# Substitutions in an antibody Fv designed against MutT

The target was the mutator protein MutT from Phyllobacterium: MDQIPLSVTVDGVSAVCIRDQAFLLVERAREPSKGWLAFPGGRREEGETPQEAAIRELHEETGITATEVTYLTTVTFDYSTPEFPAPKAFRLAVFLALDPMGEAIAADDAAAVHWLRVEEMTEFDVTASVLDVVNELALGFKS

The starting Fv, numbered sequentially along each chain, was: VH: QVQLVQSGAEVKKPGASVKVSCKAFGYTFTHYAIHWVRQAPGQGLEWVGWILPYIDLTNYAQKFQGRVTMTRDTSISTAYMELSRLRSDDTAVYYCARQGDDPQGFDIWGQGTMVTVSS VL: DIQMTQSPSSVSASVGDRVTIACRASESIYFNLNWYQQRPGKAPQLLIYAADTLASGVPSRFSGSGSGTDFTLTINSLQPEDFATYYCQQHTFSYQTFGGGTKLEIK

Predicted complex (target, then binder):
Amino acid sequence: MDQIPLSVTVDGVSAVCIRDQAFLLVERAREPSKGWLAFPGGRREEGETPQEAAIRELHEETGITATEVTYLTTVTFDYSTPEFPAPKAFRLAVFLALDPMGEAIAADDAAAVHWLRVEEMTEFDVTASVLDVVNELALGFKS
Amino acid sequence: QVQLVQSGAEVKKPGASVKVSCKAFGYTFTHYAIHWVRQAPGQGLEWVGWILPYIDLTNYAQKFQGRVTMTRDTSISTAYMELSRLRSDDTAVYYCARQGDDPQGFDIWGQGTMVTVSS
Amino acid sequence: DIQMTQSPSSVSASVGDRVTIACRASESIYFNLNWYQQRPGKAPQLLIYAADTLASGVPSRFSGSGSGTDFTLTINSLQPEDFATYYCQQHTFSYQTFGGGTKLEIK
Repeated sequence: MDQIPLSVTVDGVSAVCIRDQAFLLVERAREPSKGWLAFPGGRREEGETPQEAAIRELHEETGITATEVTYLTTVTFDYSTPEFPAPKAFRLAVFLALDPMGEAIAADDAAAVHWLRVEEMTEFDVTASVLDVVNELALGFKS
Repeated sequence: QVQLVQSGAEVKKPGASVKVSCKAFGYTFTHYAIHWVRQAPGQGLEWVGWILPYIDLTNYAQKFQGRVTMTRDTSISTAYMELSRLRSDDTAVYYCARQGDDPQGFDIWGQGTMVTVSS
Repeated sequence: DIQMTQSPSSVSASVGDRVTIACRASESIYFNLNWYQQRPGKAPQLLIYAADTLASGVPSRFSGSGSGTDFTLTINSLQPEDFATYYCQQHTFSYQTFGGGTKLEIK
């Protein structure tokens, strides 16, 4: 265990932005998985809360502003680097942006932005973690 | 003080419906998911579902799909759970609980509402 | 669906004893495990989250450990107020699952 102040290692964040039942996704600009769609997001900066990181990454990658977010879930997956080839859990805290404002325009590390309803996502390469969140949230829309 | 306060005990006949309320105090109601959990007498805890009050989004355990409806009224910071077509094995204490900040579990629980289904 | 198995279903112990309660997930849940304490006639209370992090106000005699599929709750120096039922809970995005509970009886 390399970081245990709360035993919760939130390594990265994602910001879910929804308009008219469509989800804001960004297209990855770099390998690996260049061209795959993911939620806006990234790693936390030193001294930053996960909430602050989610708001910052949303703005940096898409220009969308939000002053508040609410926690949805934490997605975990295996992660390794050349320095640490043994996999360890990477924890991605996923937040819903509240009252997101502005027009989404790809910026920073995003090649493009997409507003997709769940049924439209089959036409794209979408990361598994995004599909898990989207499918669960979309079930709530249909109920 | 942060708390969840639930409506009082209910006695129902089989086939009826029950609607339990859960009022939030001391925090911003729309910023946290509300879960519903039930406990039959002498039994363990059973998750029923959650509602995300900000966008009125719900998710129900498969066992309850088609019989449960979760709603909220943000103007009075209140969540509701309605269970229809009641049967005797729905007799339980029903709790609401707030899902805390990342990734805390259910950090605030209501006091529970006893629902008794008998003929 | 992820199944959570708790053991033992009940345990009797004396004040001052060390008690260990186990929880096993049917597949890896990494660190996404919470523990709850439920005293008789009361709502459950969050005891531990993220497998090993004590909730606010929880005495240091409680500790959690484990990752993946095997988790434990340990109570060091058992006190009379620890008479309760303890539940583990997996927390993944798709659904929530509680263990069957472990009833701790103080002799």

Every structure and every change in binding described here came from computation, and none was measured in the lab.

## Light Phe93Leu

Predicted binding by the light Phe93Leu variant resembled that of the template, our best design so far and at this point the starting Fv. In CDR-L3, the phenylalanine lay against the target's strand residue Thr73 and helix residues Val133, Glu136 and Leu137. Leucine lost only Val133, while the pose shifted and brought heavy Asp101 to target Gln51 and Tyr71. A smaller hydrophobic side chain seemed adequate, but a tie left the template unchanged.

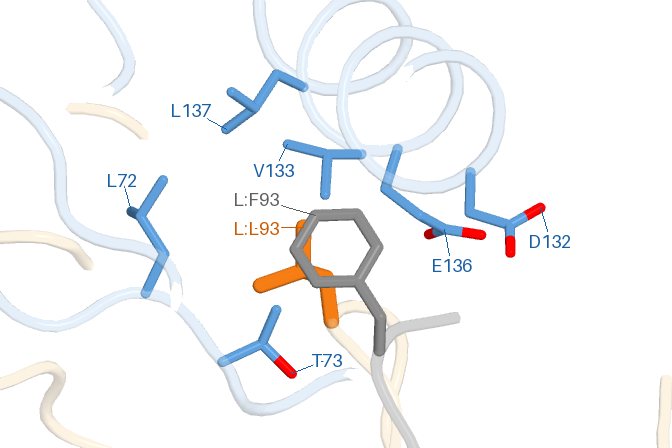
Light Phe93Leu is shown with the old side chain in gray, the new one in orange, and target residues including Thr73, Val133, Glu136 and Leu137 in blue. Dashes in these pictures mark polar contacts in a single prediction; the discussion ignores those that don't recur across predictions.

## Light Thr53Leu

With light Thr53Leu, modelled binding held steady. This CDR-L2 threonine only grazed target Ser7, and leucine found no lasting partner, so the position probably lay too far out to matter. The pose moved, adding hydrogen bonds from heavy Asp101 to target Gln51 and from heavy Gln104 to target Arg91, without any net benefit.

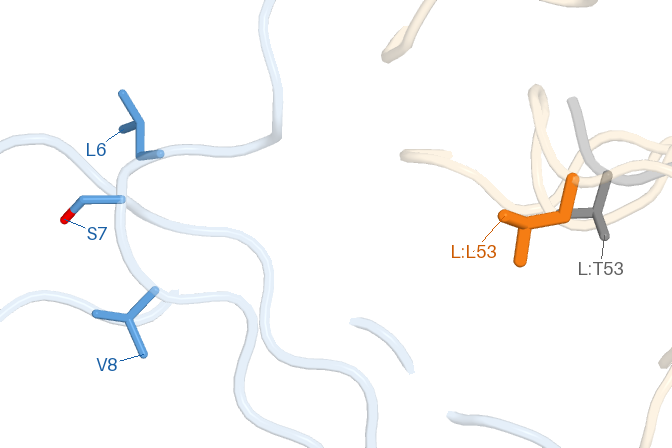
Light Thr53Leu is shown near target Leu6, Ser7 and Val8.

## Heavy Asp102Arg and light Thr53Ala

Heavy Asp102Arg together with light Thr53Ala was binding-neutral in the prediction. The CDR-H3 aspartate had rested on target Tyr71 and hydrogen-bonded to target Thr74, whereas the long, positive arginine merely brushed target Thr49 and Gln51. Light Ala53 made no stable contact. In the shifted pose, heavy Asp101 engaged target Gln51 and Tyr71, perhaps covering for its neighbor. Neither substitution was kept.

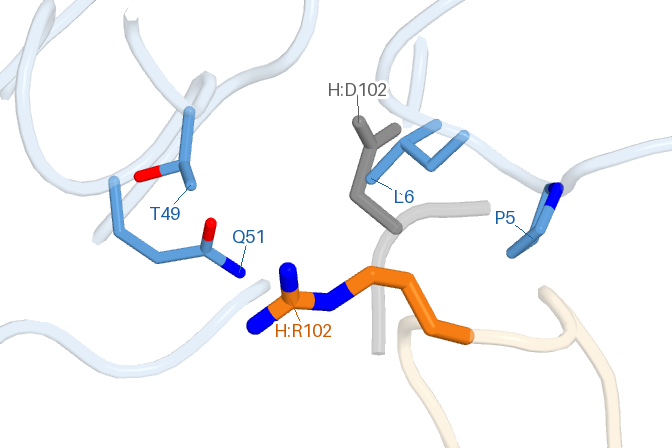
Heavy Asp102Arg is shown near target Pro5, Leu6, Thr49 and Gln51, with the old binder laid onto the new pose.

## Heavy Pro103Ser and light Phe93Leu

A variant with heavy Pro103Ser and light Phe93Leu was expected to come out level with the template if tested. The CDR-H3 proline had skimmed target Tyr71, Thr74 and Arg91, and serine stayed loosely near Tyr71 and Thr74. As the pose shifted, light Leu93 kept just a faint contact with target Glu136. The contacts did not explain why losing that packing cost so little.

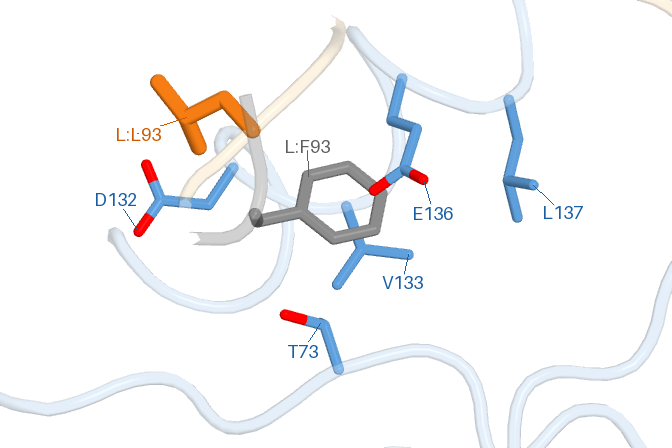
Light Phe93Leu is shown with target Thr73, Asp132, Val133, Glu136 and Leu137.

## Heavy Leu57Tyr

Under heavy Leu57Tyr, computed affinity for the target held steady. Here we are in CDR-H2, where leucine sat against target Leu137, Gly140 and Phe141, at the end of the helix. Tyrosine kept Leu137 and Gly140, but the pose adjusted and heavy Ile55 took over target Phe141. The larger ring was apparently accommodated without fitting any better, and leucine stayed.

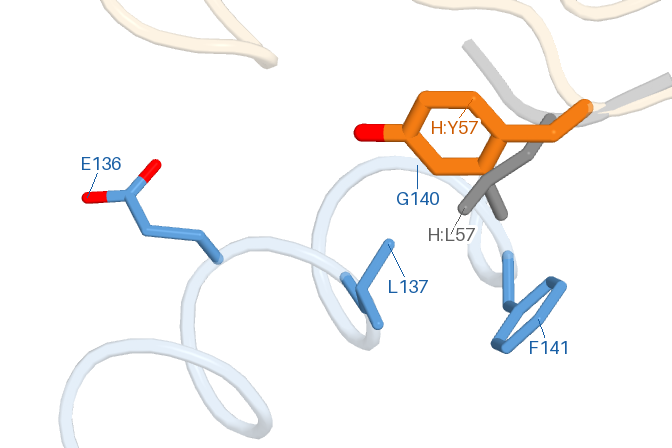
Heavy Leu57Tyr is shown beside target Glu136, Leu137, Gly140 and Phe141.

## Light Asn32Asp and light Phe93Leu

The variant carrying light Asn32Asp and Phe93Leu was predicted to bind much as the template did. In CDR-L1, the asparagine had hydrogen-bonded to target Arg91. You might expect aspartate to form a salt bridge there, but it bonded to target Thr76 instead. Light Leu93 retained the phenylalanine's partners, so the pair looked like an even trade and was set aside.

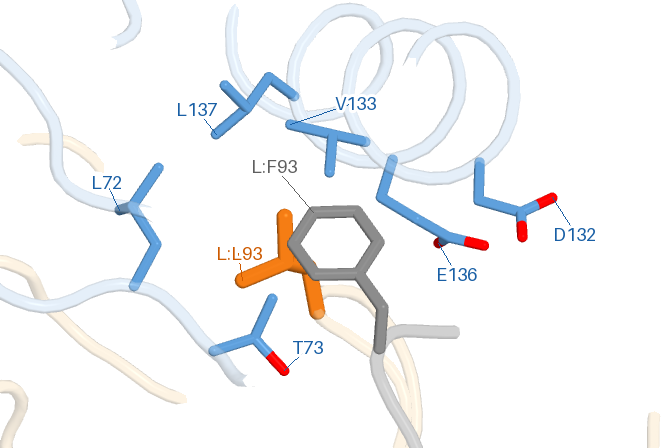
Light Phe93Leu is shown among target residues including Leu72, Thr73, Val133 and Leu137.

## Heavy Leu57Ile

With heavy Leu57Ile, predicted binding improved. Isoleucine met target Leu137, Gly140 and Phe141 just as leucine had, so the partners alone did not explain the gain. Isoleucine branches closer to the backbone, which may have given a snugger or less mobile fit against the helix end. Recall that tyrosine had brought nothing, which suggested that shape counted for more than bulk. This variant became the template.

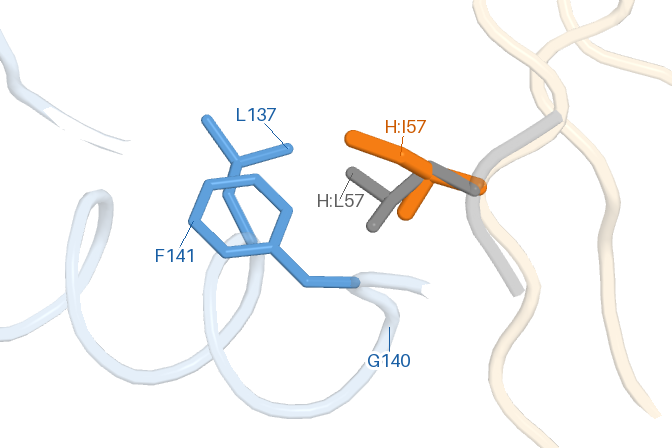
Heavy Leu57Ile is shown against target Leu137, Gly140 and Phe141.

## Light Phe93Leu alongside heavy Ile57

On the new template, light Phe93Leu was computed to be binding-neutral. Both side chains covered target Leu72, Thr73, Val133, Glu136 and Leu137, although light Phe31 lost its contact with target Ala89 in the variant. This patch apparently had no special need for an aromatic ring, and phenylalanine remained.

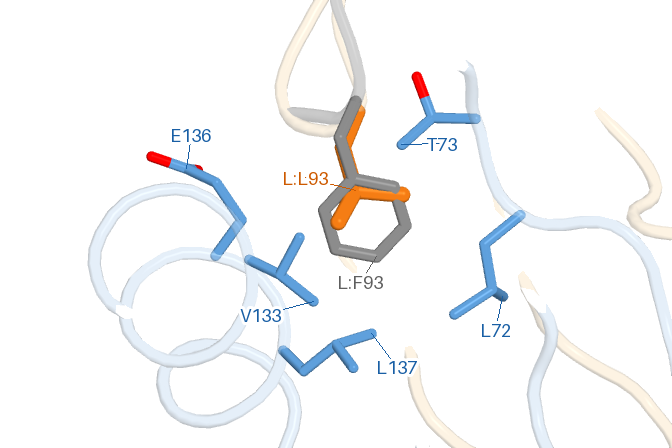
Light Phe93Leu is shown with target Leu72, Thr73, Val133, Glu136 and Leu137.

## Light Phe31Asn

The prediction for light Phe31Asn was that a test would find it level with the template. The CDR-L1 ring had leaned on target Ala89, while the smaller, polar asparagine only just reached target Arg91. Light Tyr30 moved onto target Ala89, which may have made up the difference. The substitution was not carried forward.

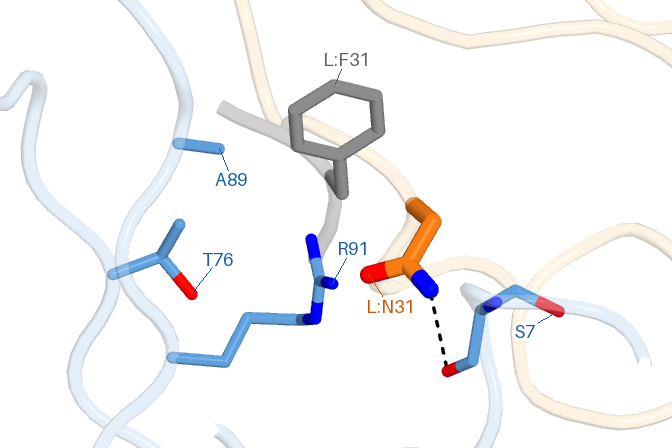
Light Phe31Asn is shown near target Ser7, Thr76, Ala89 and Arg91.

## Heavy Gly100Phe

Under heavy Gly100Phe, predicted affinity went down. This CDR-H3 glycine had only a glancing contact with target Tyr71, and phenylalanine, for all its size, did no more. Meanwhile, heavy Gln99 lost its packing against that tyrosine. Glycine allows backbone shapes that other residues resist, so the ring may have disturbed the loop while giving nothing back. The template kept its glycine.

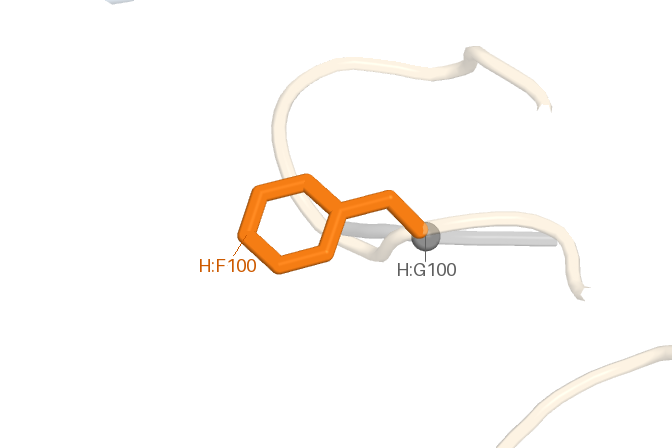
Heavy Gly100Phe is shown with no target residue close enough to be drawn.

## Heavy Ala33Ile

Predicted binding by the heavy Ala33Ile variant far surpassed that of the template. In CDR-H1, alanine had scarcely reached target Thr70. Isoleucine extended onto target Leu72, a hydrophobic strand residue, and heavy Gln99 gained a hydrogen bond to the backbone of that same leucine.

A plausible reading is that isoleucine filled an underpacked space, burying nonpolar surface and helping to seat the polar bond beside it. This variant became the template, now carrying heavy Ile33 and Ile57.

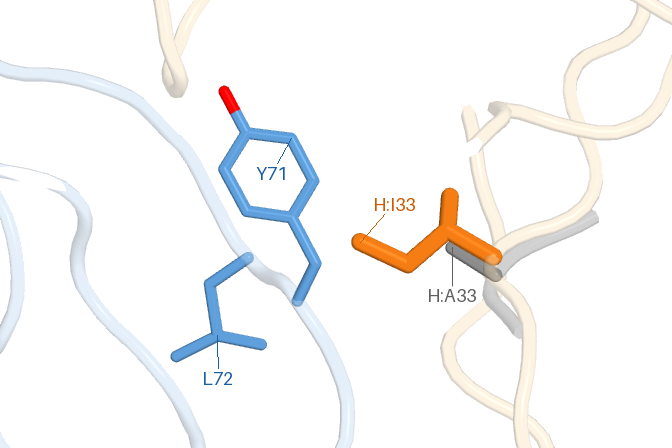
Heavy Ala33Ile is shown beside target Tyr71 and Leu72.

## Heavy Gln99Tyr

With heavy Gln99Tyr, computed binding stayed about the same. Tyrosine preserved this CDR-H3 position's contact with target Tyr71 but gave up the bond to the target Leu72 backbone. The pose shifted, and heavy Thr30 replaced heavy His31 in bonding to target Thr70. Heavy His31 left target Leu98 and formed a backbone-to-backbone bond with target Tyr71, which also gained heavy Tyr32 as a neighbor and lost heavy Asp102. These exchanges seemed to cancel, and glutamine stayed.

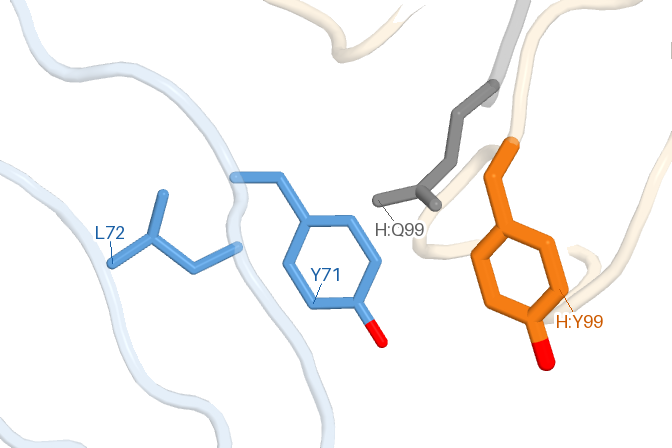
Heavy Gln99Tyr is shown with target Tyr71 and Leu72.

## Light Phe31Val

Light Phe31Val was neutral for predicted binding. In this template the phenylalanine lay across target Thr76 and Arg91, and the shorter valine held only Arg91. New hydrogen bonds, from light Tyr30 to target Asp78 and from light Asn32 to target Thr76, may have compensated. As with asparagine here, the neighbors adjusted, and the template was unchanged.

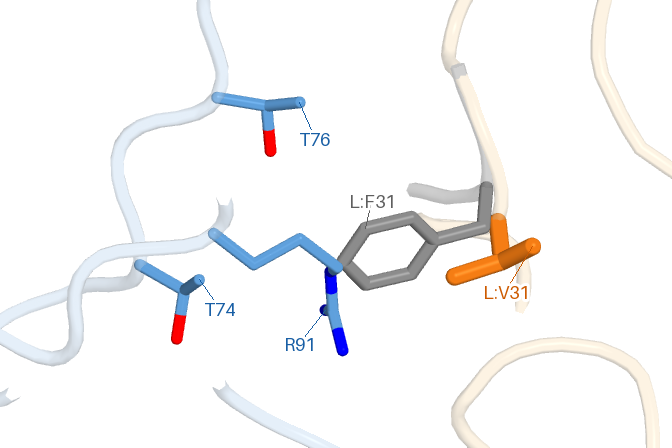
Light Phe31Val is shown near target Thr74, Thr76 and Arg91.

## Heavy Leu52Ile and light Tyr95Gly

Heavy Leu52Ile combined with light Tyr95Gly was expected to come out ahead of the template in a test. The CDR-H2 leucine had pressed against target Leu72, whereas isoleucine lightly touched target Leu72, Leu96 and Leu137. At light position 95, in CDR-L3, neither tyrosine nor glycine held a steady target contact. Elsewhere, heavy Asn59 gained a hydrogen bond to the backbone of target Glu136.

Reshaping one side chain or removing the other may have let CDR-H2 settle against the helix. Neither substitution was tried alone, so we cannot assign the credit. Both entered the template.

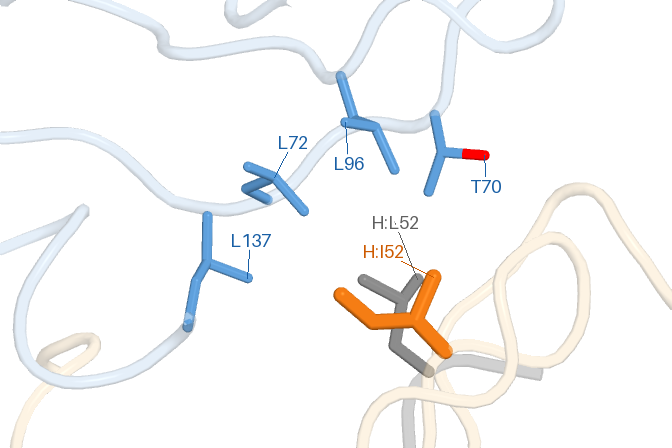
Heavy Leu52Ile is shown among target Thr70, Leu72, Leu96 and Leu137.

## Heavy Asp101Thr

Under heavy Asp101Thr, modelled affinity held steady. The CDR-H3 aspartate had hovered at the edge of target Gln51 and Tyr71, and the uncharged threonine settled against the Tyr71 ring. However, heavy Asp102 lost that ring, and heavy Asp56 lost a backbone hydrogen bond to target Lys142. The contact seemed merely to have changed hands, and aspartate remained.

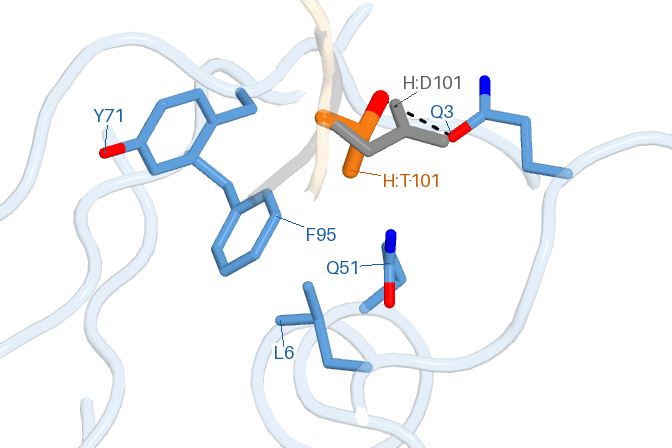
Heavy Asp101Thr is shown near target residues including Gln51, Tyr71 and Phe95.

## Heavy Asp101Phe

Computed binding by the heavy Asp101Phe variant resembled that of the template. Where aspartate had made little contact, phenylalanine nestled among target Val10, Pro50, Tyr71, Ala93 and Phe95, a chemically suitable home for a ring. Heavy Gln104 also gained a hydrogen bond to target Thr9, while heavy Asp102 came off target Tyr71. Notice that a richer set of contacts brought no advantage, for reasons the contacts did not reveal. The variant was not kept.

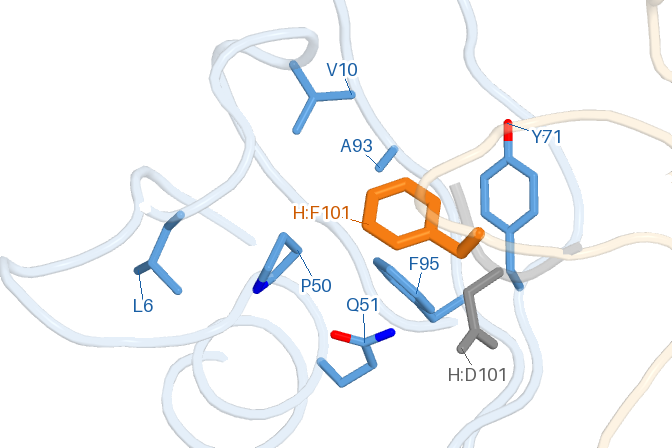
Heavy Asp101Phe is shown among target residues including Val10, Pro50, Tyr71, Ala93 and Phe95.

## Heavy Asp102Val

With heavy Asp102Val, predicted binding held level. Aspartate had rested on target Tyr71, and valine kept that contact while adding target Pro50 and Phe95. As at the neighboring position, more hydrophobic contact from CDR-H3 was tolerated without reward, and the template stood.

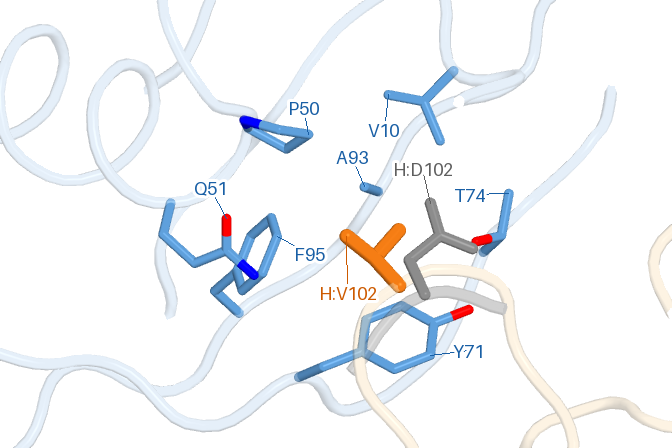
Heavy Asp102Val is shown with target residues including Pro50, Tyr71, Thr74 and Phe95.

## Heavy Ala33Ile, Leu52Ile and Leu57Ile with light Tyr95Gly

The best design overall carried heavy Ala33Ile, Leu52Ile and Leu57Ile together with light Tyr95Gly. It was predicted to bind far better than the starting Fv, and its interface was modelled with confidence.

Its sequence was: VH: QVQLVQSGAEVKKPGASVKVSCKAFGYTFTHYIIHWVRQAPGQGLEWVGWIIPYIDITNYAQKFQGRVTMTRDTSISTAYMELSRLRSDDTAVYYCARQGDDPQGFDIWGQGTMVTVSS VL: DIQMTQSPSSVSASVGDRVTIACRASESIYFNLNWYQQRPGKAPQLLIYAADTLASGVPSRFSGSGSGTDFTLTINSLQPEDFATYYCQQHTFSGQTFGGGTKLEIK

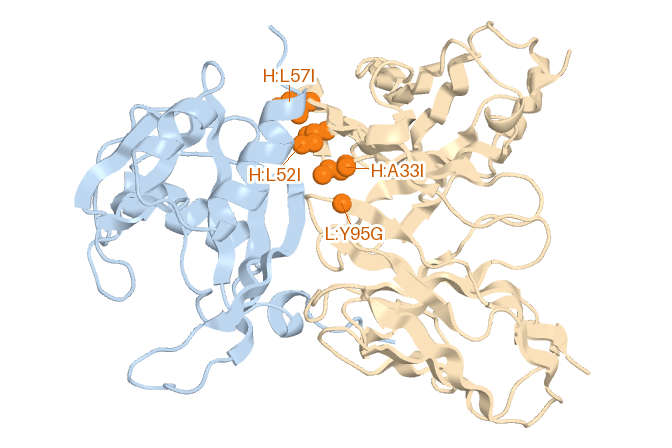
The whole final complex is shown with the target in pale blue, the binder in pale orange, and the side chains that differ from the start as orange spheres.

So what did this target want? The predictions favored branched hydrophobic side chains facing its Leu72 and the end of its helix: above all isoleucine at heavy 33, and also at heavy 57, against target Leu137, Gly140 and Phe141. Heavy Ile52 and light Gly95 were supported only as a pair. Around these, heavy His31 and Tyr54 covered target Leu98, heavy Ile55 met target Leu96, and light 93 spanned strand and helix with either phenylalanine or leucine.

Polar side chains completed the modelled interface, with heavy Gln99 bonding to the target Leu72 backbone, heavy Asn59 bonding to target Glu136, and heavy Asp56 forming a salt bridge with target Lys142. Light Tyr30 lay along target Thr76 to Asp78, while light 31 and 53 and heavy 101 to 103 accepted different chemistry without gain.

The predictions argued against a bulky ring in place of heavy Gly100, and gave no reason to add CDR-H3 contacts for their own sake. They favored keeping that glycine and fitting CDR-H1 and CDR-H2 closely to the hydrophobic surface around target Leu72 and Leu137.